Mutations in a minibinder against a bacterial FMN-binding protein

The target is a bacterial pyridoxamine 5'-phosphate oxidase-related FMN-binding protein.

Target sequence: MREVIDFLRANSTVFLATSDKGAARVRPFQFQFEQDGRLWFCTAKSKETYAQLKADNRLELSCCSKDMVTLRLAGTAVLEDDPAVKKRILDGNALVRSIYGAPDNPDFTTFSIDHGRAILFDFSGNPPKTFTF

Starting minibinder sequence: SEELEREAEELLAEIERLYGKELYEMVKQIFDFFAALGSFDALREFKDRMQALVDAGAPKEELEEVVREVGSKYVVN

This is the structural model for those sequences.
Amino acid sequence: MREVIDFLRANSTVFLATSDKGAARVRPFQFQFEQDGRLWFCTAKSKETYAQLKADNRLELSCCSKDMVTLRLAGTAVLEDDPAVKKRILDGNALVRSIYGAPDNPDFTTFSIDHGRAILFDFSGNPPKTFTF
Amino acid sequence: SEELEREAEELLAEIERLYGKELYEMVKQIFDFFAALGSFDALREFKDRMQALVDAGAPKEELEEVVREVGSKYVVN
Repeated sequence: MREVIDFLRANSTVFLATSDKGAARVRPFQFQFEQDGRLWFCTAKSKETYAQLKADNRLELSCCSKDMVTLRLAGTAVLEDDPAVKKRILDGNALVRSIYGAPDNPDFTTFSIDHGRAILFDFSGNPPKTFTF
Repeated sequence: SEELEREAEELLAEIERLYGKELYEMVKQIFDFFAALGSFDALREFKDRMQALVDAGAPKEELEEVVREVGSKYVVN
């Protein structure tokens, strides 16, 4: 699992897929950090992604490095408003801080992925690496 | 493209010098986001908007408004 986390740190812009009443939706998202075995992201309660995850918390993300290594990670979102995590995101991300201002902004929220399956694929000729977490 | 990337790097250095590290970081995040998506038309459009403000001697707050607009609309979902 450390290899997956290191890959997300190096390739933090991911394409995040969600369900909207059975229709697939996808958009770019920013991985924030790993904490306590959870992969953390942020969004706004006013955004479609939040409504979609609230209705159906299944998701999948993908990203690709410049070296053509790819990650696919499937899991379920846990929607949370943990003040410590919100503060950590804002402290570590100037752009997000400029948009939301403070951890107590009622529109600012987080979600984590705490369980799932990940696949790393590269062009080494070896089988894909799979991870369950 | 190499030319666009060089122009973006030059603008980033100018922004850090004139407006400080925090604005530099915000602008860099947007550049990195568009580059990661391969959205080079969007990257160029944003770069040109920011360059025009820098060239005009705009106050920091005007650059910040564009950063928040683009960031909230395209980058932070």

All structures and binding outcomes here are computed predictions, not measurements.

The first mutant changes binder asparagine 77 to glutamine, and predicted affinity stays about the same. Asn77, the binder's C-terminal residue, lies against target Arg27 and Phe29 and hydrogen bonds to the backbone of target Pro28, while its own backbone bonds to target Thr43. Glutamine, longer by one methylene, keeps all of this except the bond to Pro28, which therefore seems dispensable. The starting design remains the parent sequence, the best so far and the one on which the next mutant is built.

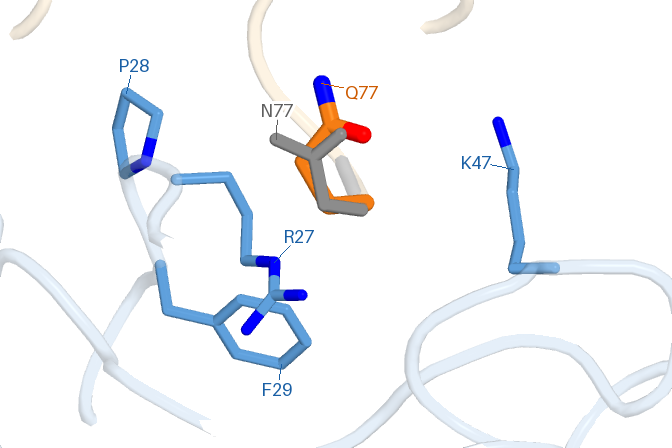
Asparagine 77 to glutamine, with the old side chain in gray, the new one in orange, and target Arg27, Pro28, Phe29 and Lys47 in blue. In every panel, a dashed line is a polar contact in that particular model; the text counts only contacts that most of the models share.

Changing glutamate 25 to glutamine in the binder's second helix makes little difference to predicted binding. Both side chains only graze target Ala94. The mutation removes a negative charge while preserving shape, so the charge appears to matter little at this edge of the interface. Glu25 is retained.

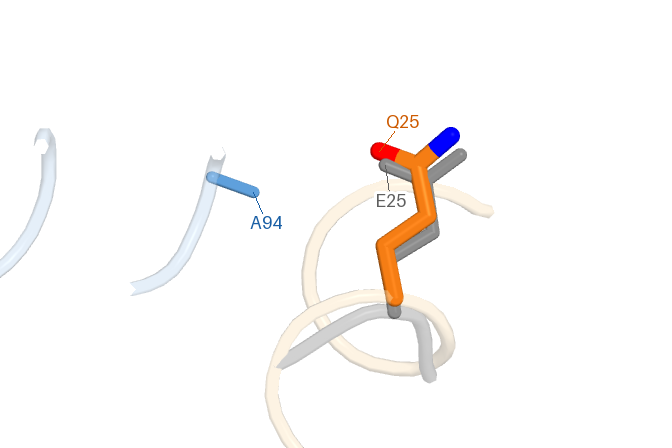
Glutamate 25 to glutamine, beside target Ala94.

When valine 75 to asparagine is combined with valine 76 to glutamate, predicted affinity decreases sharply. In the parent sequence, Val75 rests on target Leu95, and Val76 on target Ile99 and Tyr100 with a backbone hydrogen bond to target Lys47. The polar replacements make only glancing contacts, and binder Asn77 loses its hold on target Arg27 and Pro28. This largely nonpolar surface probably offers little in exchange for stripping water from an amide or a carboxylate, though the two effects cannot be separated. Both valines stay.

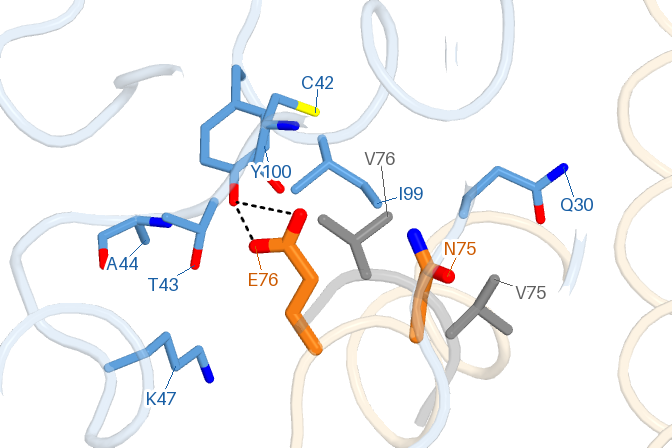
Valine 75 to asparagine and valine 76 to glutamate, with target residues including Thr43, Lys47, Ile99 and Tyr100.

Arginine 68 to methionine, in the binder's fourth helix, is predicted to weaken binding. Methionine lies against target Ser98 as arginine does, but lacks the charged, hydrogen-bonding tip, which may be what counts here. The backbone hydrogen bond from binder Ser72 to target Lys47 also disappears. The mutation is dropped.

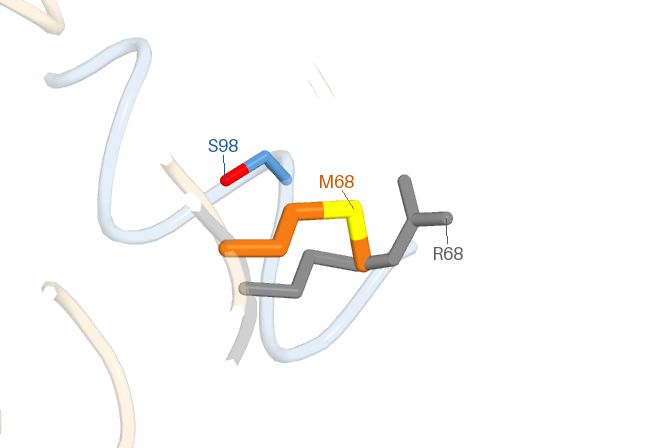
Arginine 68 to methionine, next to target Ser98.

A mutant with glutamate 25 to valine and glutamine 29 to tryptophan comes out far behind in the prediction. Binder Val25 has no lasting contact with the target. Binder Trp29 keeps the contact with target Leu95 and spreads over target Gln30 and Asn93, but gives up the hydrogen bond that glutamine makes to Asn93. A bulky ring plausibly suits these polar neighbors less well than an amide does, although the valine may share the blame. Neither mutation is kept.

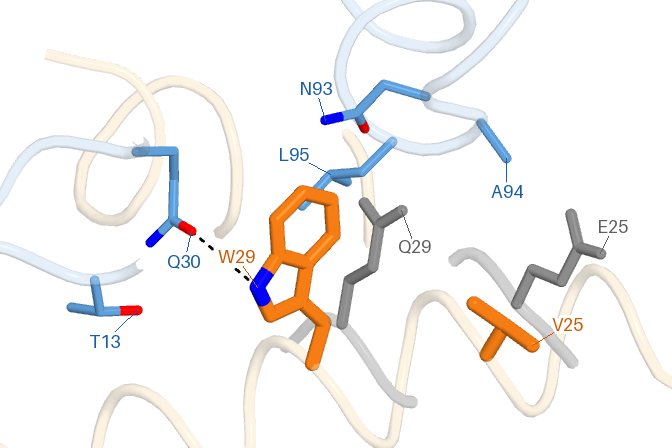
Glutamine 29 to tryptophan and glutamate 25 to valine, with target Thr13, Gln30, Asn93, Ala94 and Leu95.

With glutamate 25 to tyrosine and arginine 68 to asparagine, predicted affinity decreases. The tyrosine finds no stable partner, while the asparagine touches target Ser98 and adds a hydrogen bond to it. Binder Met26 also moves from target Leu95 to Ser98. The new bond does not make up for whatever is lost, possibly arginine's positive charge, which methionine also lacks. The parent sequence is unchanged.

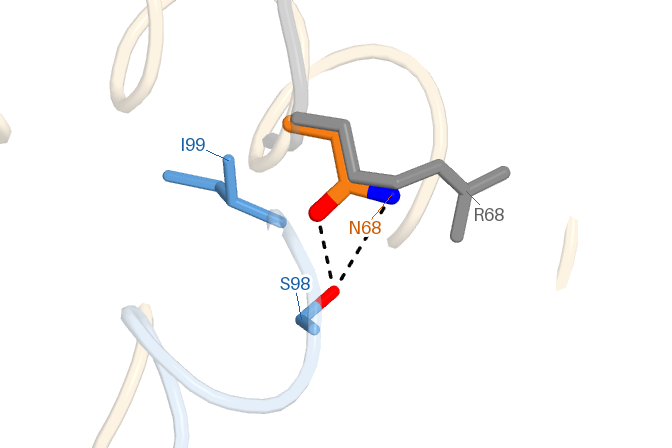
Arginine 68 to asparagine, near target Ser98 and Ile99.

Binder isoleucine 30 to leucine comes out about level in the prediction. Either isomer sits against target Leu95, suggesting that a nonpolar side chain of this size serves whatever its branching. Nearby contacts are traded: binder Met26 swaps target Leu95 for Ser98, binder Ser72 lets go of target Lys47 and Ile99, and the binder's tail gains packing against target Lys47 and a backbone hydrogen bond to target Thr49. Ile30 stays.

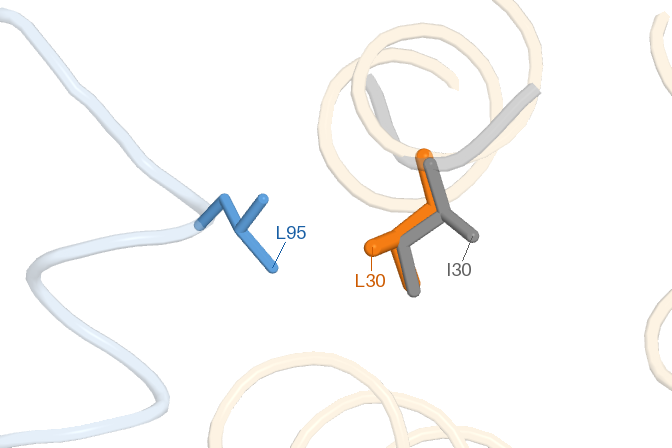
Isoleucine 30 to leucine, beside target Leu95.

Phenylalanine 33 to glutamine, together with asparagine 77 to methionine, is predicted to weaken binding greatly. The ring of binder Phe33 covers target Thr13 and Pro28, whereas glutamine reaches only the proline. Binder Met77 abandons the asparagine's contacts and hydrogen bonds for target Cys42, Val96 and Ile99, and the whole binder shifts on the target. Loss of the broad aromatic face, redirection of the tail, or both could be responsible. The pair is discarded.

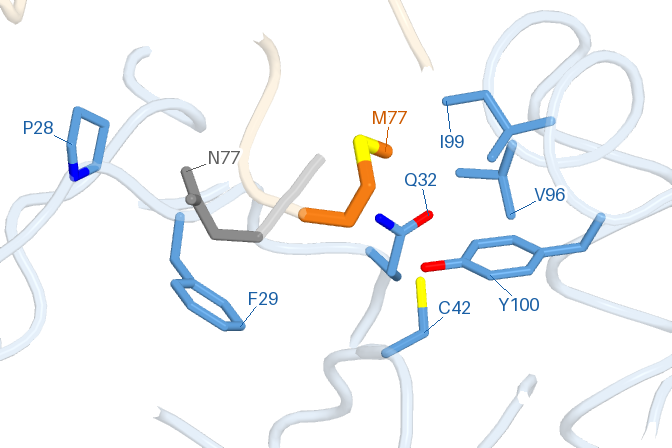
Asparagine 77 to methionine, with target residues including Pro28, Phe29, Cys42, Val96 and Ile99.

Pairing glutamate 22 to aspartate with leucine 37 to valine leaves predicted affinity essentially unchanged. Each shortens a side chain while preserving its chemistry. Binder Asp22 keeps the salt bridge to target Arg97 and adds a contact with target Ala94, and binder Val37 still meets target Phe15 and Pro28. The bond from binder Ser72 to target Lys47 and the contact of binder Asn77 with target Arg27 are lost at no evident net cost. Neither mutation is carried forward.

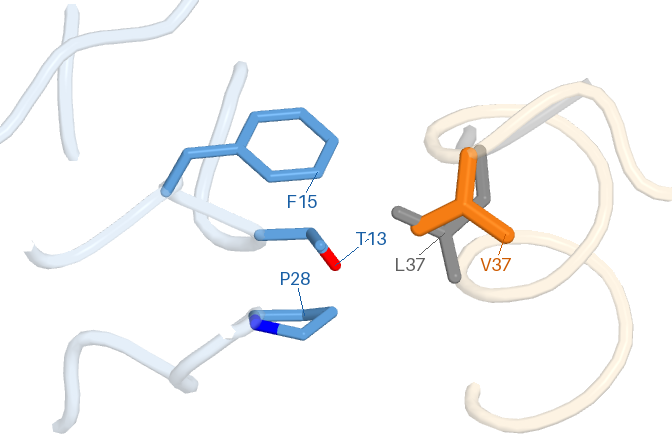
Leucine 37 to valine, with target Thr13, Phe15 and Pro28.

The mutant carrying isoleucine 30 to valine and arginine 68 to lysine roughly ties with the parent sequence in the prediction. The smaller valine only brushes target Leu95, while the lysine lies along target Ser98 and Ile99 and hydrogen bonds to the Ser98 backbone. Set beside the methionine and asparagine mutants, this suggests a preference for positive charge at position 68. The bond from binder Ser72 to target Lys47 is again absent, so its loss alone is unlikely to explain the methionine result. The parent sequence stands.

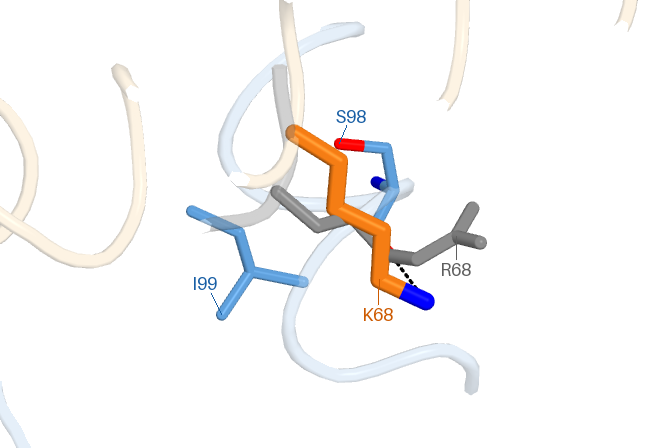
Arginine 68 to lysine, beside target Ser98 and Ile99.

For glutamine 29 to histidine with glycine 71 to methionine, predicted affinity decreases steeply. In the parent sequence, Gln29 bonds to target Asn93 and touches target Leu95, and Gly71 sits just within reach of target Leu95 and Ile99. The mutant cannot be placed reliably on the target, so no new contacts explain the result. Crowding by a long side chain where glycine has none is one possibility. Both mutations are set aside.

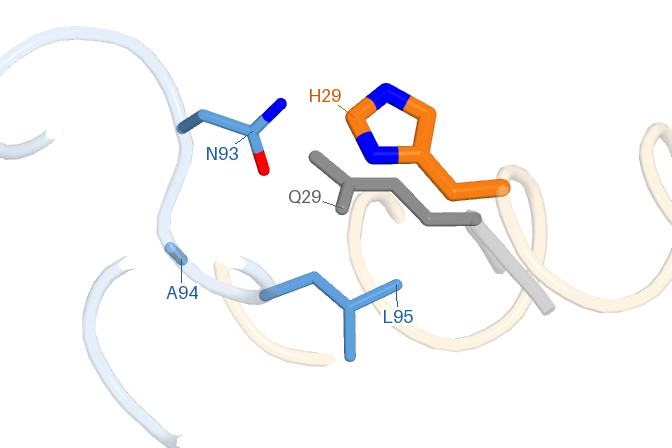
Glutamine 29 to histidine, with target Asn93, Ala94 and Leu95.

Mutating binder isoleucine 30 to tyrosine puts the design far behind in the prediction. Isoleucine contacts target Leu95, but with tyrosine no dependable binding arrangement emerges. Since mutants with leucine or valine here hold their ground, the larger, hydroxyl-bearing ring probably does not fit the available space. The parent sequence keeps Ile30.

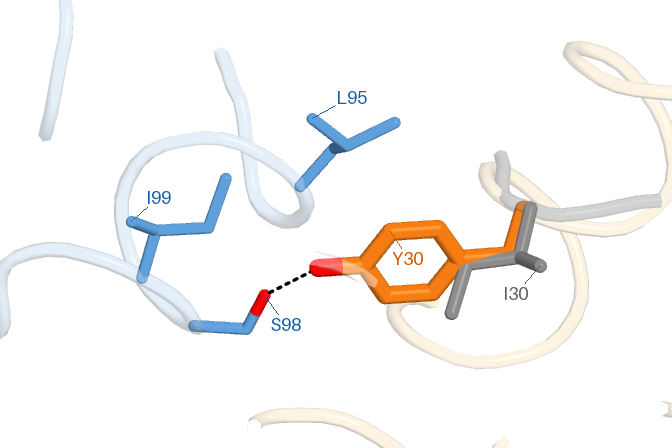
Isoleucine 30 to tyrosine, with target Leu95, Ser98 and Ile99.

Binder glutamine 29 to asparagine is predicted to strengthen binding. The shorter amide keeps the hydrogen bond to target Asn93 and the contact with target Leu95, and adds a hydrogen bond to target Gln30. Removing a methylene seems to place the amide where it can serve both polar partners, with less flexibility to lose on binding. Binder Met26 also moves from target Leu95 to Ser98, as it does in several mutants that bring no gain. This mutant becomes the parent sequence.

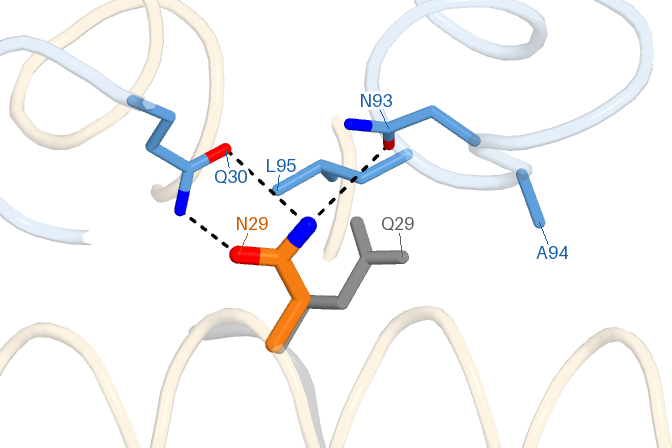
Glutamine 29 to asparagine, among target Gln30, Asn93, Ala94 and Leu95.

When methionine 26 to glutamine and leucine 37 to alanine are added, predicted affinity increases substantially. Binder Gln26 touches target Ala94 and Ser98 just as methionine does, and binder Ala37 keeps target Pro28 but no longer reaches target Phe15. Elsewhere, binder Phe33 gains target Phe29, binder Arg68 gains target Ile99 and binder Val75 gains target Gln30, while binder Val76 leaves Ile99. A smaller residue at 37 may let the helix settle more closely, and glutamine may suit the polar serine, but this mutant cannot apportion the credit. Both mutations join Asn29 in the parent sequence.

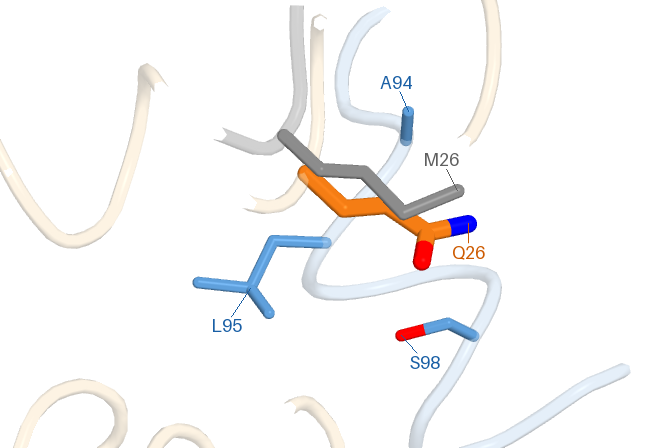
Methionine 26 to glutamine, with target Ala94, Leu95 and Ser98.

Glutamate 25 to leucine plus valine 76 to alanine comes out behind this parent sequence in the prediction. Position 25 still only skims target Ala94. Alanine at 76 preserves the backbone hydrogen bond to target Lys47 but loses valine's packing against target Thr43 and Tyr100. Binder Arg68 and Ser72 also part from target Ile99, and binder Asn77 loses its bond to Thr43. The missing valine methyl groups are the likelier cause, though they are not tested alone. Neither mutation is adopted.

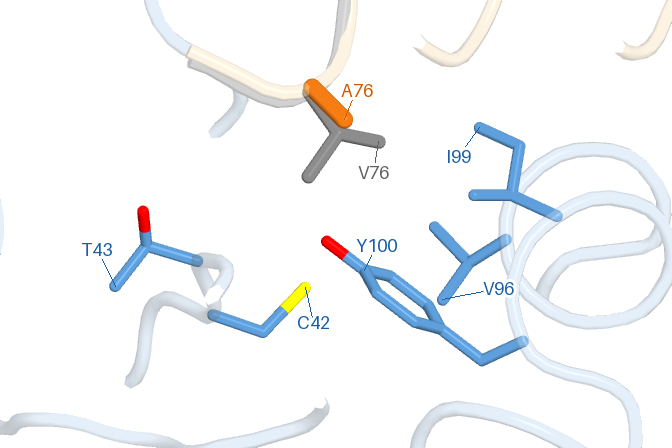
Valine 76 to alanine, with target Cys42, Thr43, Val96, Ile99 and Tyr100.

Valine 75 to proline brings a large decrease in predicted affinity. The valine, at the end of the binder's fourth helix, lies against target Gln30 and Leu95, whereas proline meets target Arg27 and Phe29. Binder Arg68 and Ser72 lose target Ile99, and binder Phe33 loses target Gln30. Proline has no backbone amide hydrogen to continue a helix, so it probably distorts this turn and displaces the tail. Val75 remains.

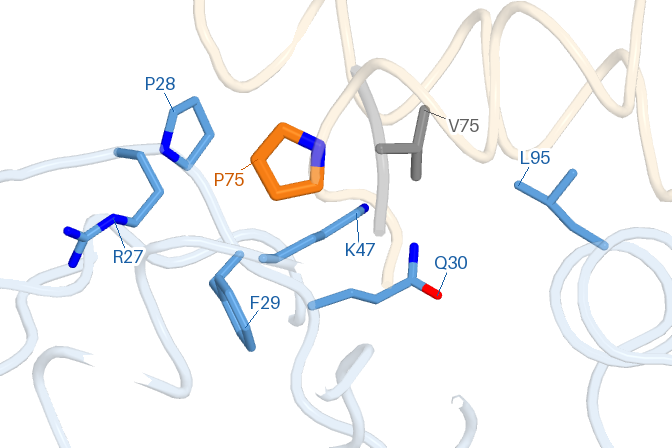
Valine 75 to proline, with target residues including Arg27, Phe29, Gln30 and Leu95.

Together, lysine 73 to tryptophan and valine 76 to tyrosine are predicted to weaken binding markedly. Binder Lys73 has only a marginal contact with target Lys47, and tryptophan makes no consistent one. The tyrosine leaves valine's site at target Thr43, Lys47 and Tyr100, hydrogen bonds to target Gln30 and lies among target Cys42, Leu95, Val96 and Ile99. Meanwhile binder Phe33 loses Gln30, and binder Arg68 and Ser72 lose Ile99, so the ring may win its contacts by displacing its neighbors. The parent sequence takes neither mutation.

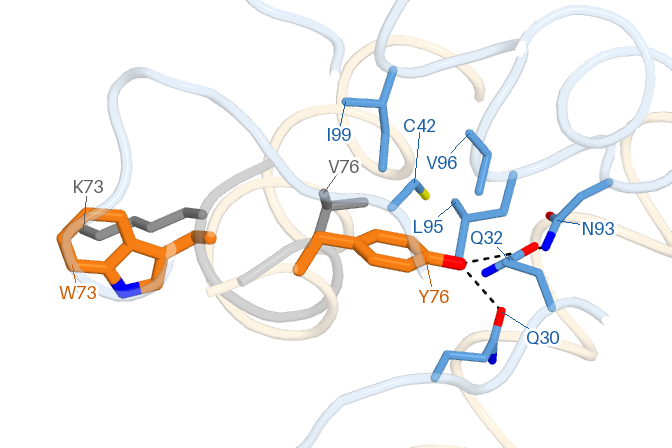
Valine 76 to tyrosine and lysine 73 to tryptophan, with target residues including Gln30, Cys42, Leu95, Val96 and Ile99.

On changing alanine 37 to valine, predicted affinity decreases greatly. Valine keeps target Pro28 and regains target Phe15, and binder Val76 picks up target Leu95 and Ile99. However, binder Phe33 loses target Phe29 and Gln30, and binder Arg68 loses Ile99. The added bulk seems to prop the helix away from a better fit. That would agree with the earlier tie for the mutant with valine in place of leucine, if both are too large, and suggests that alanine contributes to the gain it shares with Gln26. Ala37 is kept.

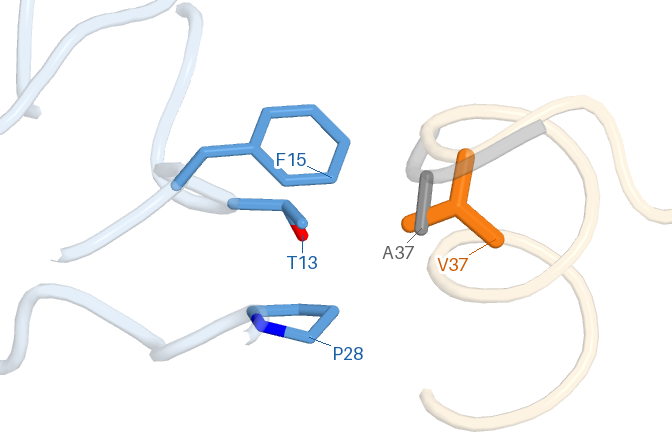
Alanine 37 to valine, with target Thr13, Phe15 and Pro28.

The best design overall carries methionine 26 to glutamine, glutamine 29 to asparagine and leucine 37 to alanine. It comes out far ahead of the starting design in the prediction, and its interface is modelled with confidence.

Final sequence: SEELEREAEELLAEIERLYGKELYEQVKNIFDFFAAAGSFDALREFKDRMQALVDAGAPKEELEEVVREVGSKYVVN

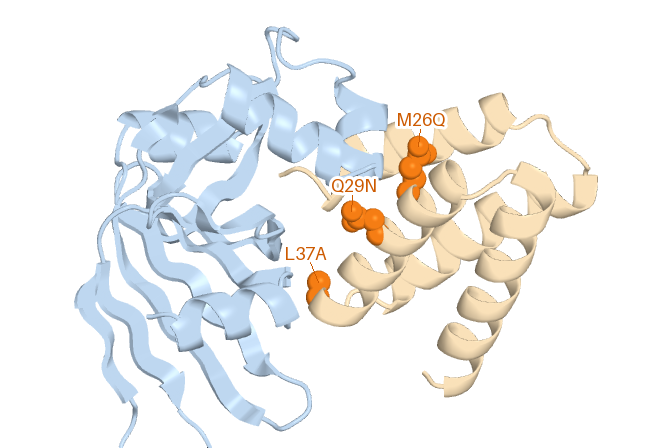
The final complex, with the target in pale blue, the binder in pale orange and the side chains that differ from the start as orange spheres.

Against this target, the predictions favor close fit over added bulk. On the binder's second helix, they favor a short amide at 29 that bonds to target Gln30 and Asn93, a modest aliphatic residue at 30 against target Leu95, and alanine at 37 beside target Pro28. The best design also keeps an aromatic ring at 33 across target Thr13, Pro28, Phe29 and Gln30, and an acidic residue at 22 paired with target Arg97. Glutamine at 26 is compatible with target Ala94 and Ser98, though its own contribution is unresolved, and position 25 hardly engages the target.

On the fourth helix and tail, the predictions favor a long, positively charged side chain at 68 near target Ser98 and Ile99, valine at 75 against target Gln30 and Leu95, and valine at 76 against target Thr43 and Tyr100. Either amide serves at 77, beside target Arg27 and Phe29. They disfavor tyrosine at 30, valine in place of alanine at 37, methionine at 68 and proline at 75. On the less certain evidence of paired mutations, they also disfavor rings at 29, glutamine at 33, asparagine at 68, methionine at 71 or 77, polar replacements for the two valines, and a much smaller or larger residue at 76. Extra contacts at one position are no assurance of higher predicted affinity when other parts of the interface give way to make room for them.